Target, the bacterial thiamine biosynthesis protein ThiS: MTLTINGEERTIGGEGMSAADLAAHLGLEGRIAMERNGMILKRDEWENETLEQGDTIEIVQFVGGG

Starting design, an antibody Fv: VH: QVQLQESGPGLVKPSETLSLTCTVSGGSVNNLYYGWGWIRQPPGKGLEWIGSIFAGEFPFYNPSLKSRVTISVDTSKNQFSLKMNSMTAADTAVYYCARVAAAEVGGEIDPDTFYFDYWGQGTLVTVSS VL: QSALTQPPSVSGAPGQRVAISCTGSSANIGAGNDVHWYQQLPRTAPKLLIYGNDERPSGVPDRFSGSQSGTSASLVITGLQPEDEADYFCQSYDNSLDAQVFGTGTKVTVL

In silico complex, binder last:
């Protein structure tokens, strides 16, 4: 499917892909926040959040400090 | 434009827990790129950072206060809050809430870029018997 | 001991230039951590004045400027106005403290 990830179009995964599957495809680790179409997804919701063609995904990693 | 307003008790007894709420208008607390923070100022003195929270899940606390501080977000009320346990007279201060901005580079947010671009007007909290 | 030290006060006549230093260390400014500045008018909340060492938010006059070199930063006010009489604080992250740190504060007096 085609997603916009951090402002760039990407073709990744297929039908039925979850937010958790996307995170695994991108190799995301640590303190990660994900937003789908303007809505922040809590980490425990990722496995049940099915992505759709044309979704806008914003991903942020929180590094450093405490 | 974003506006912030603190609310909560102005008087707290020693050893009790302070609970403050910040109401956000003109923007959403449920924001990926902005955090929500608390700063205090003892009367006639300087500013001390208490902590900040991003994405409702990722707090950053001043290590000197961390053992007694909790910051949380209530998206349904568009508010964030401060809880500080074991209050003493040394905790008497004006408490400010603020929006935290950060530089984002390559999808990363680092506390070494944090600054406070909008502030509430502050609320005086006095710790006294 | 504050991690960021500022002079307690500076003064100038209207129209003059004043400079406020913010002296840090290798753990904060000297580590390359950004410096931000806040203006606090009497009995009001702080207001962001400079961020990212030298960037001005919308609405802040260009007579306010910031710079950073080595382990120190400076805020310069040119064309000093009576309304600039306030307390000024720098702020940066300290890697040793793992904390946001504000400077000791500087009162600017307009003569």

All structures and binding effects described here were computed, and none was measured. Residues are numbered sequentially along each chain, not by an antibody scheme.

The starting design sat on the target's β-sheet and C-terminal tail, held by its heavy-chain loops. In CDR-H1, Leu32 lay against target Ala33, Glu35, Glu58 and Val60, and Tyr33 hydrogen-bonded to target Glu58. In CDR-H2, Phe54, Ala55, Phe58 and Phe60 gathered around target Phe62. CDR-H3 ran alongside the tail, with Gly107 and Ile109 pairing backbone to backbone with target Gln61, and Ile109 also with target Val63. This design was the first baseline, the best so far against which each mutant was compared.

## Mutant 1: heavy-chain G107R

Heavy-chain Gly107 met the target only through its backbone bond to Gln61. With arginine there, the modelled interface was essentially unchanged. The bond survived, the new side chain reached target Asn6 and hydrogen-bonded to its backbone, and light-chain Tyr93 bonded to the backbone of target Gly65. These additions brought no net benefit, and glycine stayed.

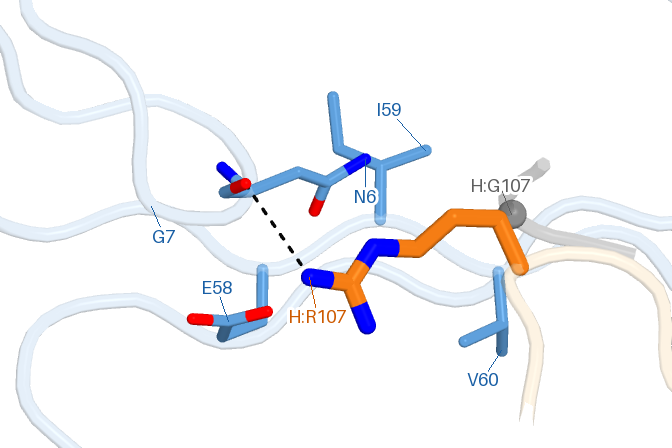
Heavy-chain G107R near target Asn6, Glu58 and Val60, with the old side chain in gray, the new one in orange and target residues in blue. In every panel, a dashed line is a polar contact in that particular model; the discussion ignores those that don't recur across predictions.

## Mutant 2: heavy-chain N30G

Heavy-chain Asn30, in CDR-H1, rested against target Ile40. Removing its side chain made the modelled interface deteriorate. Gly30 only grazed target Glu35 and Ile40, so the likely cost was lost cover over the isoleucine, perhaps along with a floppier loop.

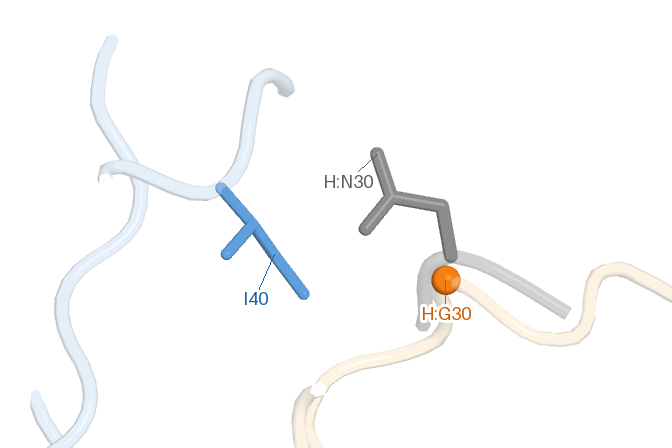
Heavy-chain N30G beside target Ile40.

## Mutant 3: heavy-chain F54Y

This swap added a hydroxyl to heavy-chain Phe54, one of the rings against target Phe62. The modelled interface deteriorated. Tyr54 still touched Phe62, so the contacts did not explain the loss. The hydroxyl found no hydrogen-bond partner on the target and may have been unwelcome in a nonpolar cluster.

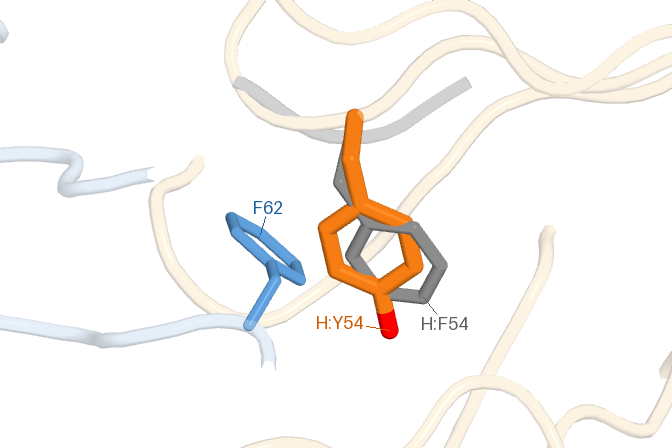
Heavy-chain F54Y next to target Phe62.

## Mutant 4: heavy-chain F60M

The ring of heavy-chain Phe60 lay against target Arg31 and Phe62. Methionine in its place caused the modelled interface to deteriorate. Met60 lost Phe62 and merely brushed Arg31, which suggested that a flexible hydrophobic chain could not supply the broad, flat surface of a ring.

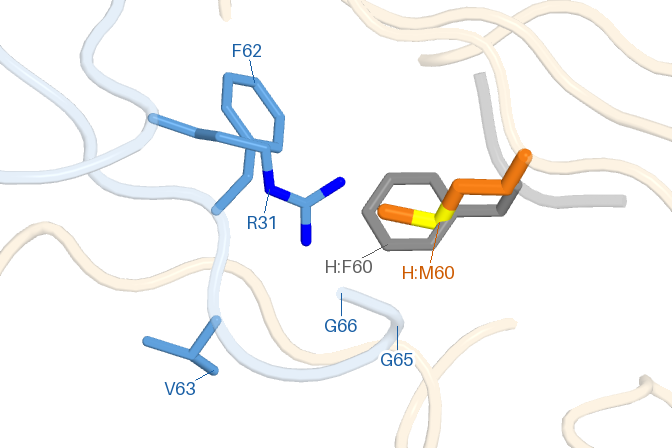
Heavy-chain F60M with target Arg31, Phe62 and Val63.

## Mutant 5: heavy-chain L32H

Heavy-chain Leu32 sat on the target's sheet, across Ala33, Glu35, Glu58 and Val60. On the swap to histidine the modelled interface deteriorated sharply. The complex could no longer be placed reliably, leaving no new contacts to read. A polar, flat ring was probably a poor substitute for a compact aliphatic group against Ala33 and Val60, despite the acidic neighbours.

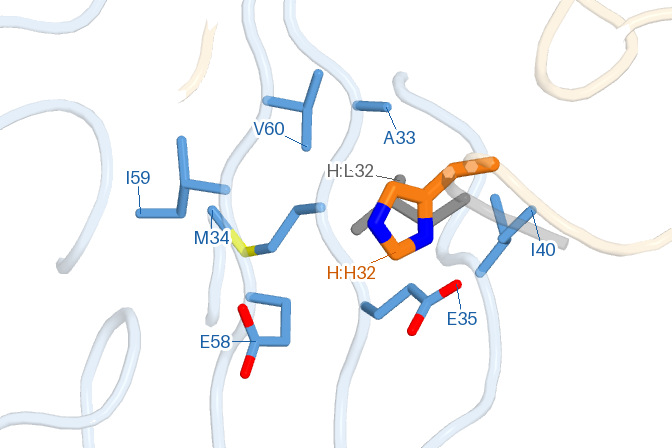
Heavy-chain L32H among target Ala33, Glu35, Glu58 and Val60.

## Mutant 6: heavy-chain F60L

Leucine replaced heavy-chain Phe60 and its ring contacts with target Arg31 and Phe62. The modelled interface deteriorated. Like methionine, Leu60 kept only a faint touch on Arg31. Hydrophobicity alone seemed insufficient here, and the reach and shape of an aromatic ring appeared to matter.

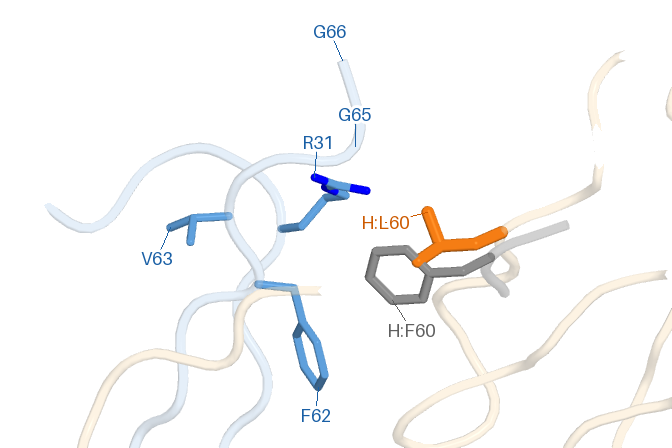
Heavy-chain F60L with target Arg31, Phe62 and Val63.

## Mutant 7: heavy-chain P111K

Heavy-chain Pro111, in CDR-H3, touched Gly64 in the target's tail. Lysine left the modelled interface about where it was, and was not kept. Lys111 retained that contact and added a backbone bond to target Val63. Unlike proline, lysine has a backbone NH to donate, but any gain may have been offset by the loss of proline's rigidity.

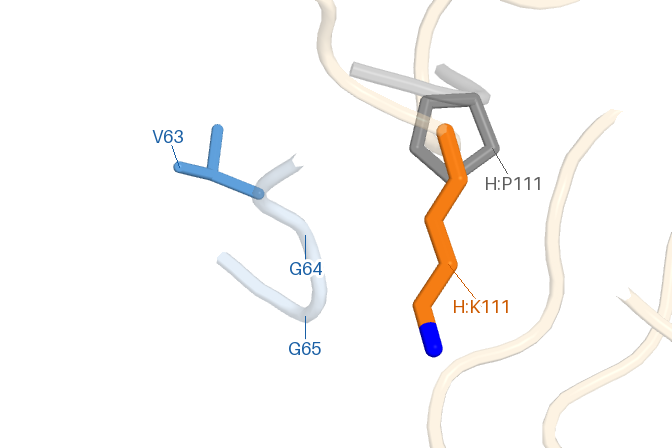
Heavy-chain P111K along target Val63, Gly64 and Gly65.

## Mutant 8: heavy-chain L32W

Tryptophan took the place of heavy-chain Leu32 over target Ala33, Glu35, Glu58 and Val60. The modelled interface deteriorated. Trp32 touched only Glu35 and Val60, and neighbouring heavy-chain Tyr33 lost both its hydrogen bond to target Glu58 and its contact with Val60. A new bond from the heavy-chain Pro59 backbone to target Arg31 did not compensate. The indole was probably too bulky to let CDR-H1 settle.

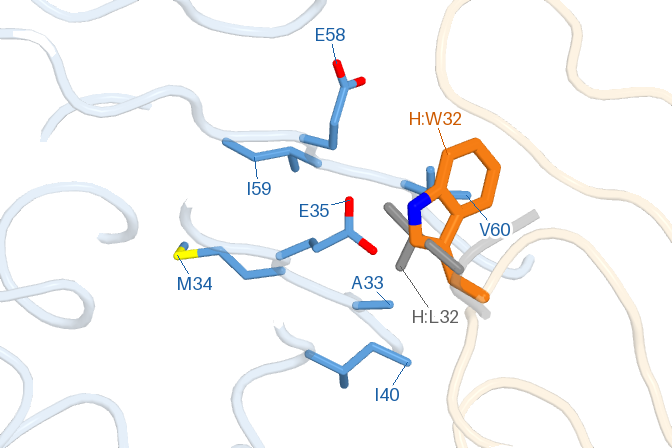
Heavy-chain L32W among target Ala33, Glu35, Glu58 and Val60.

## Mutant 9: heavy-chain P111Y

Heavy-chain Pro111, whose contact was target Gly64, became tyrosine. No real change in the modelled interface followed, and proline stayed. Tyr111 lay against target Val63 and Gly64 and made the same backbone bond to Val63 as lysine had. Such different side chains faring alike suggested that the tail offered no specific pocket here.

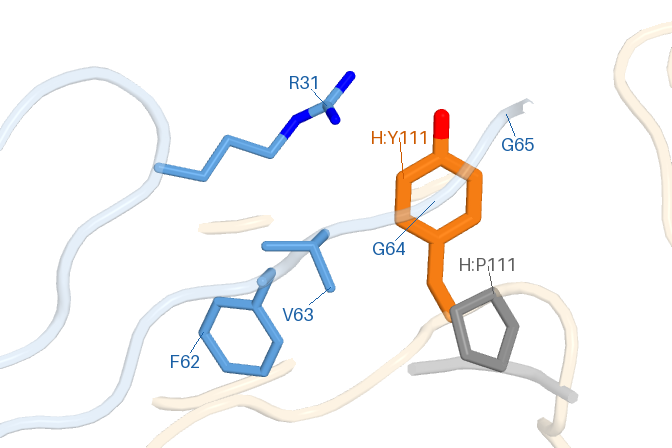
Heavy-chain P111Y near target Phe62, Val63 and Gly64.

## Mutant 10: heavy-chain F60Y

This swap put a hydroxyl on heavy-chain Phe60, the ring against target Arg31 and Phe62. The modelled interface improved, and the mutant became the baseline. Tyr60 gave up Arg31 but kept Phe62, touched target Gly65 and hydrogen-bonded to the backbone of target Val63. Further bonds formed from the heavy-chain Pro59 backbone to target Arg31, from the heavy-chain Tyr61 backbone to that of target Gly66, and from light-chain Tyr93 to the target Gly65 backbone. Tyrosine probably succeeded by preserving the ring that methionine and leucine lacked while adding a polar anchor to the tail.

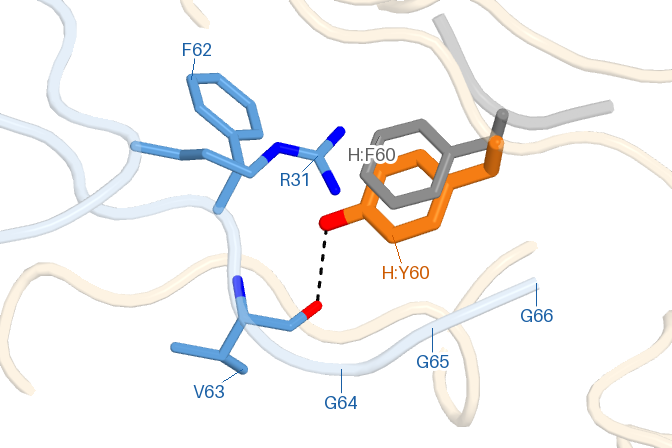
Heavy-chain F60Y with target Arg31, Phe62, Val63 and Gly65.

## Mutant 11: heavy-chain E108R

Heavy-chain Glu108, in CDR-H3, leaned on target Val63. Reversing its charge improved the modelled interface, and E108R joined F60Y in the baseline. Arg108 kept Val63, lay along target Gln61 and hydrogen-bonded to it, while heavy-chain Tyr60 also closed on Val63. The bonds to target Gly65 and Gly66 were lost, as was the contact of heavy-chain Pro111 with target Gly64. A long hydrogen-bond donor gripping the base of the tail seemed to be worth more than contacts at its flexible tip.

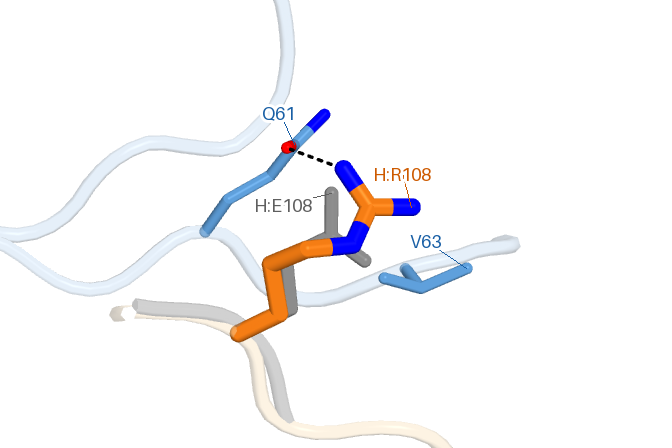
Heavy-chain E108R beside target Gln61 and Val63.

## Mutant 12: heavy-chain G107R

Arginine was tried again at heavy-chain Gly107, still backbone-bonded to target Gln61 but now next to Arg108. On this baseline the modelled interface deteriorated. Arg107 kept that bond, hydrogen-bonded to the target Asn6 backbone, touched target Val60 and formed a salt bridge with target Glu58. Heavy-chain Leu32 gained target Ile40, but heavy-chain Tyr60 slipped off target Phe62. That slip, or strain from adjacent arginines, may have outweighed the new contacts, which had helped on neither baseline.

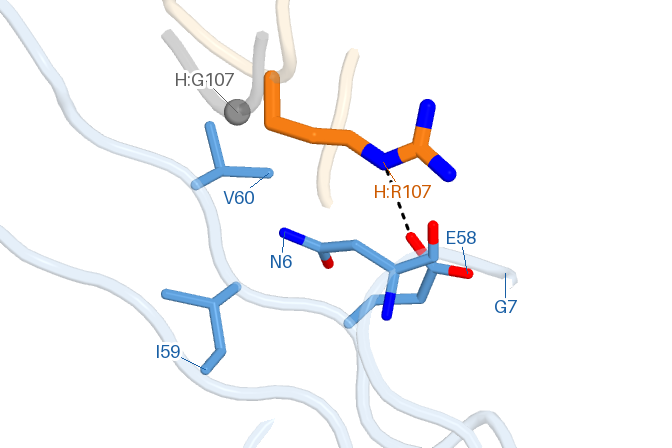
Heavy-chain G107R near target Asn6, Glu58 and Val60.

## Mutant 13: heavy-chain P59L

Heavy-chain Pro59, in CDR-H2, bonded to target Arg31 through its backbone. With leucine the modelled interface held level, and the baseline stood. The bond persisted, as one made by the main chain can. Heavy-chain Leu59, Tyr61 and Lys66 all picked up target Gly66, while heavy-chain Tyr60 lost target Phe62, apparently an even trade.

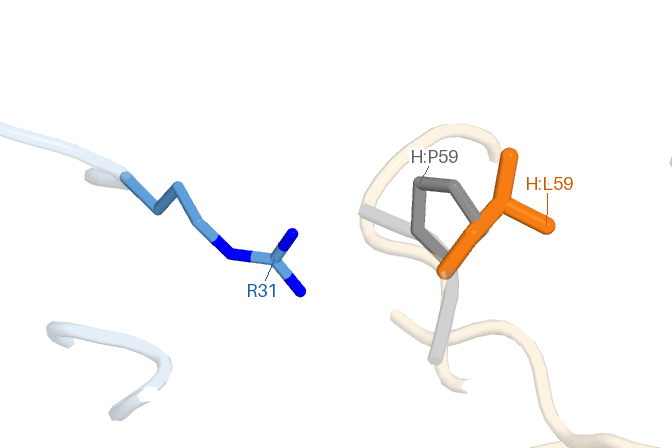
Heavy-chain P59L next to target Arg31.

## Mutant 14: heavy-chain P111V

In the current baseline, heavy-chain Pro111 rested on target Val63. Valine there led the modelled interface to deteriorate. Val111 made the familiar backbone bond to Val63 and touched target Gly64 and Gly65. However, heavy-chain Tyr60 shifted toward target Arg31, losing Phe62 and its bond to Val63, and heavy-chain Pro59 lost its bond to Arg31. Disturbing the tyrosine anchor, absent when lysine and tyrosine were tried at 111, was a plausible cause.

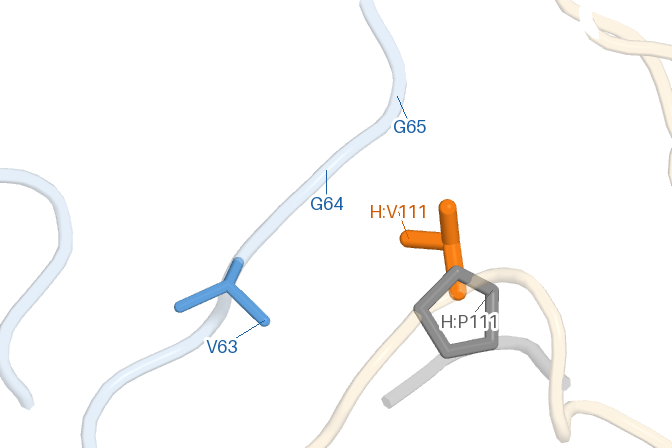
Heavy-chain P111V along target Val63, Gly64 and Gly65.

## Mutant 15: heavy-chain A55M

The methyl group of heavy-chain Ala55 touched target Phe62. When it was extended to methionine, the modelled interface deteriorated. Met55 reached target Ala33 and Ile40 as well as Phe62, but heavy-chain Phe58 lost target Ala33 and heavy-chain Leu32 lost target Glu58. The larger side chain seemed to crowd out neighbours that already fitted.

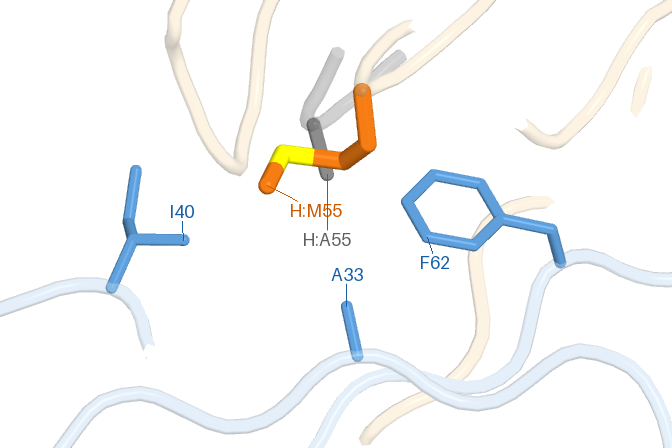
Heavy-chain A55M among target Ala33, Ile40 and Phe62.

## Mutant 16: heavy-chain G56L

Heavy-chain Gly56, in CDR-H2, had no consistent contact with the target. Leucine improved the modelled interface, and G56L was carried forward with F60Y and E108R. Leu56 settled against target Ile40 and Lys42 at no cost to other contacts. It probably filled vacant space, covering the isoleucine and the nonpolar stem of the lysine.

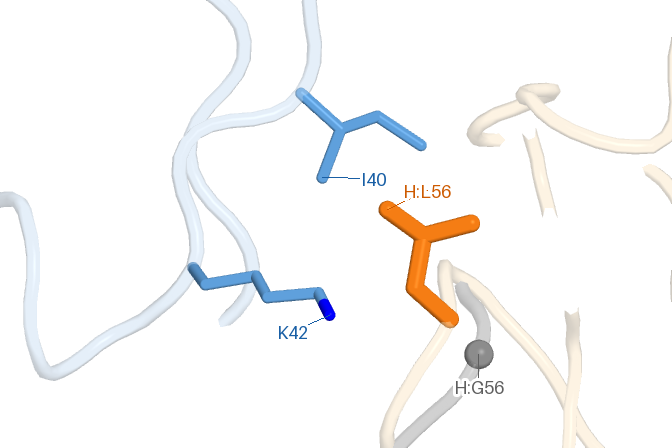
Heavy-chain G56L beside target Ile40 and Lys42.

## Mutant 17: heavy-chain L56F

Heavy-chain Leu56, against target Ile40 and Lys42, was enlarged to phenylalanine. The modelled interface neither improved nor deteriorated appreciably, so leucine stayed. Phe56 covered the same residues, and heavy-chain Ala55 also touched Ile40. This patch appeared to reward hydrophobic cover without demanding a particular shape.

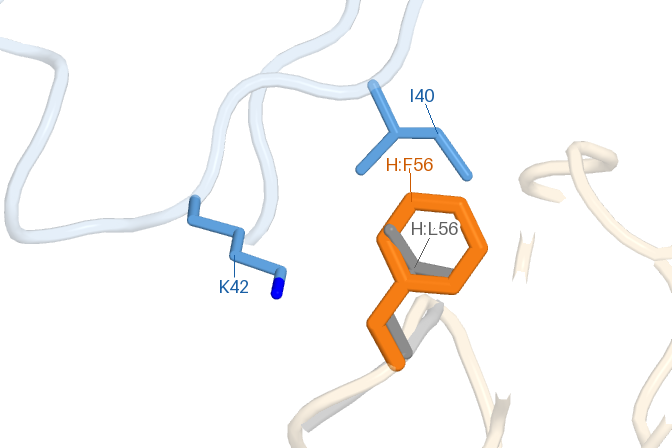
Heavy-chain L56F beside target Ile40 and Lys42.

## Mutant 18: heavy-chain L32N

Heavy-chain Leu32, by now in contact with target Glu35, Ile40, Glu58 and Val60, was swapped for asparagine. The modelled interface deteriorated severely, and no trustworthy arrangement of the complex emerged. Asparagine is close to leucine in size, so polarity was the likely problem. Both polar replacements had cost more than the oversized but largely nonpolar tryptophan.

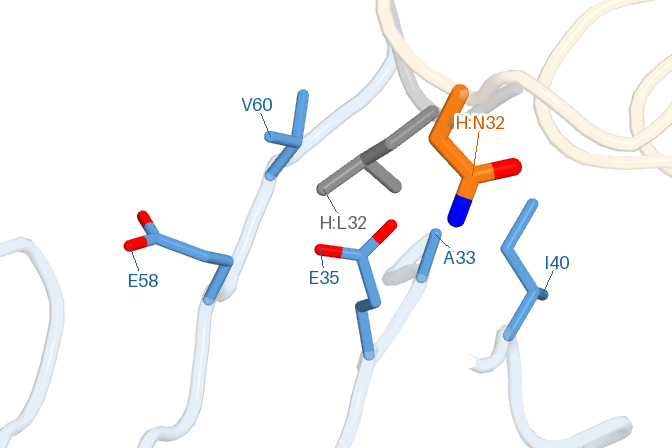
Heavy-chain L32N, laid onto the earlier design's pose, with target Glu35, Ile40, Glu58 and Val60.

## The final design

The best design overall was mutant 16, carrying heavy-chain G56L/F60Y/E108R. Its modelled interface was confidently placed and had improved greatly over the start.

Final sequence: VH: QVQLQESGPGLVKPSETLSLTCTVSGGSVNNLYYGWGWIRQPPGKGLEWIGSIFALEFPYYNPSLKSRVTISVDTSKNQFSLKMNSMTAADTAVYYCARVAAAEVGGRIDPDTFYFDYWGQGTLVTVSS VL: QSALTQPPSVSGAPGQRVAISCTGSSANIGAGNDVHWYQQLPRTAPKLLIYGNDERPSGVPDRFSGSQSGTSASLVITGLQPEDEADYFCQSYDNSLDAQVFGTGTKVTVL

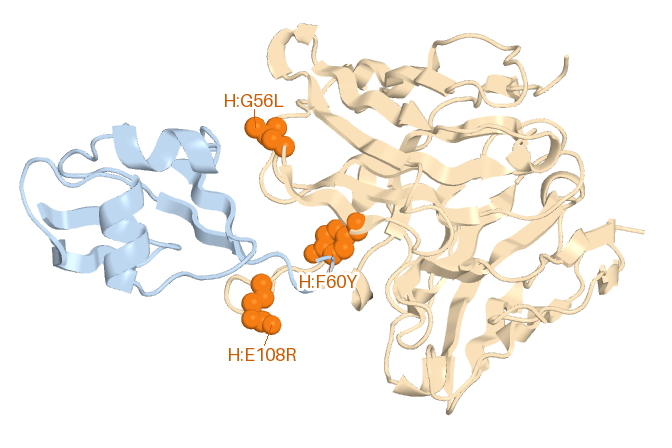
The whole final complex, with the target in pale blue, the binder in pale orange and the side chains that differ from the start as orange spheres.

## What the predictions favored

On the target's sheet, the predictions favored a medium-sized aliphatic residue at heavy-chain 32, with leucine covering target Val60 and Ile40 and leaving heavy-chain Tyr33 free to bond to target Glu58. Around target Phe62 they favored a close-fitting heavy-chain cluster: phenylalanine at 54, a small alanine at 55, the untested Phe58, and an aromatic ring at 60, best as a tyrosine bonding to the target Val63 backbone. Target Ile40 and Lys42 accepted leucine or phenylalanine at heavy-chain 56, next to heavy-chain Glu57, which in the final design touched Lys42 and bonded to the target Arg43 backbone.

Along the tail, the favored design kept the backbone pairing of heavy-chain Gly107 and Ile109 with target Gln61 and Val63, reinforced by arginine at heavy-chain 108. Nothing tried bettered heavy-chain Gly107, Pro59 or Pro111, and extra contacts with the target's terminal glycines were no reliable gain.

The heavy-chain changes to avoid, by these predictions, were polar residues at 32 above all, followed by added bulk at 32 or 55, loss of the ring at 60, a hydroxyl at 54, glycine at 30, and, once Tyr60 and Arg108 were in place, arginine at 107 or valine at 111. New contacts tended to pay only when the existing fit on the sheet and around target Phe62 survived.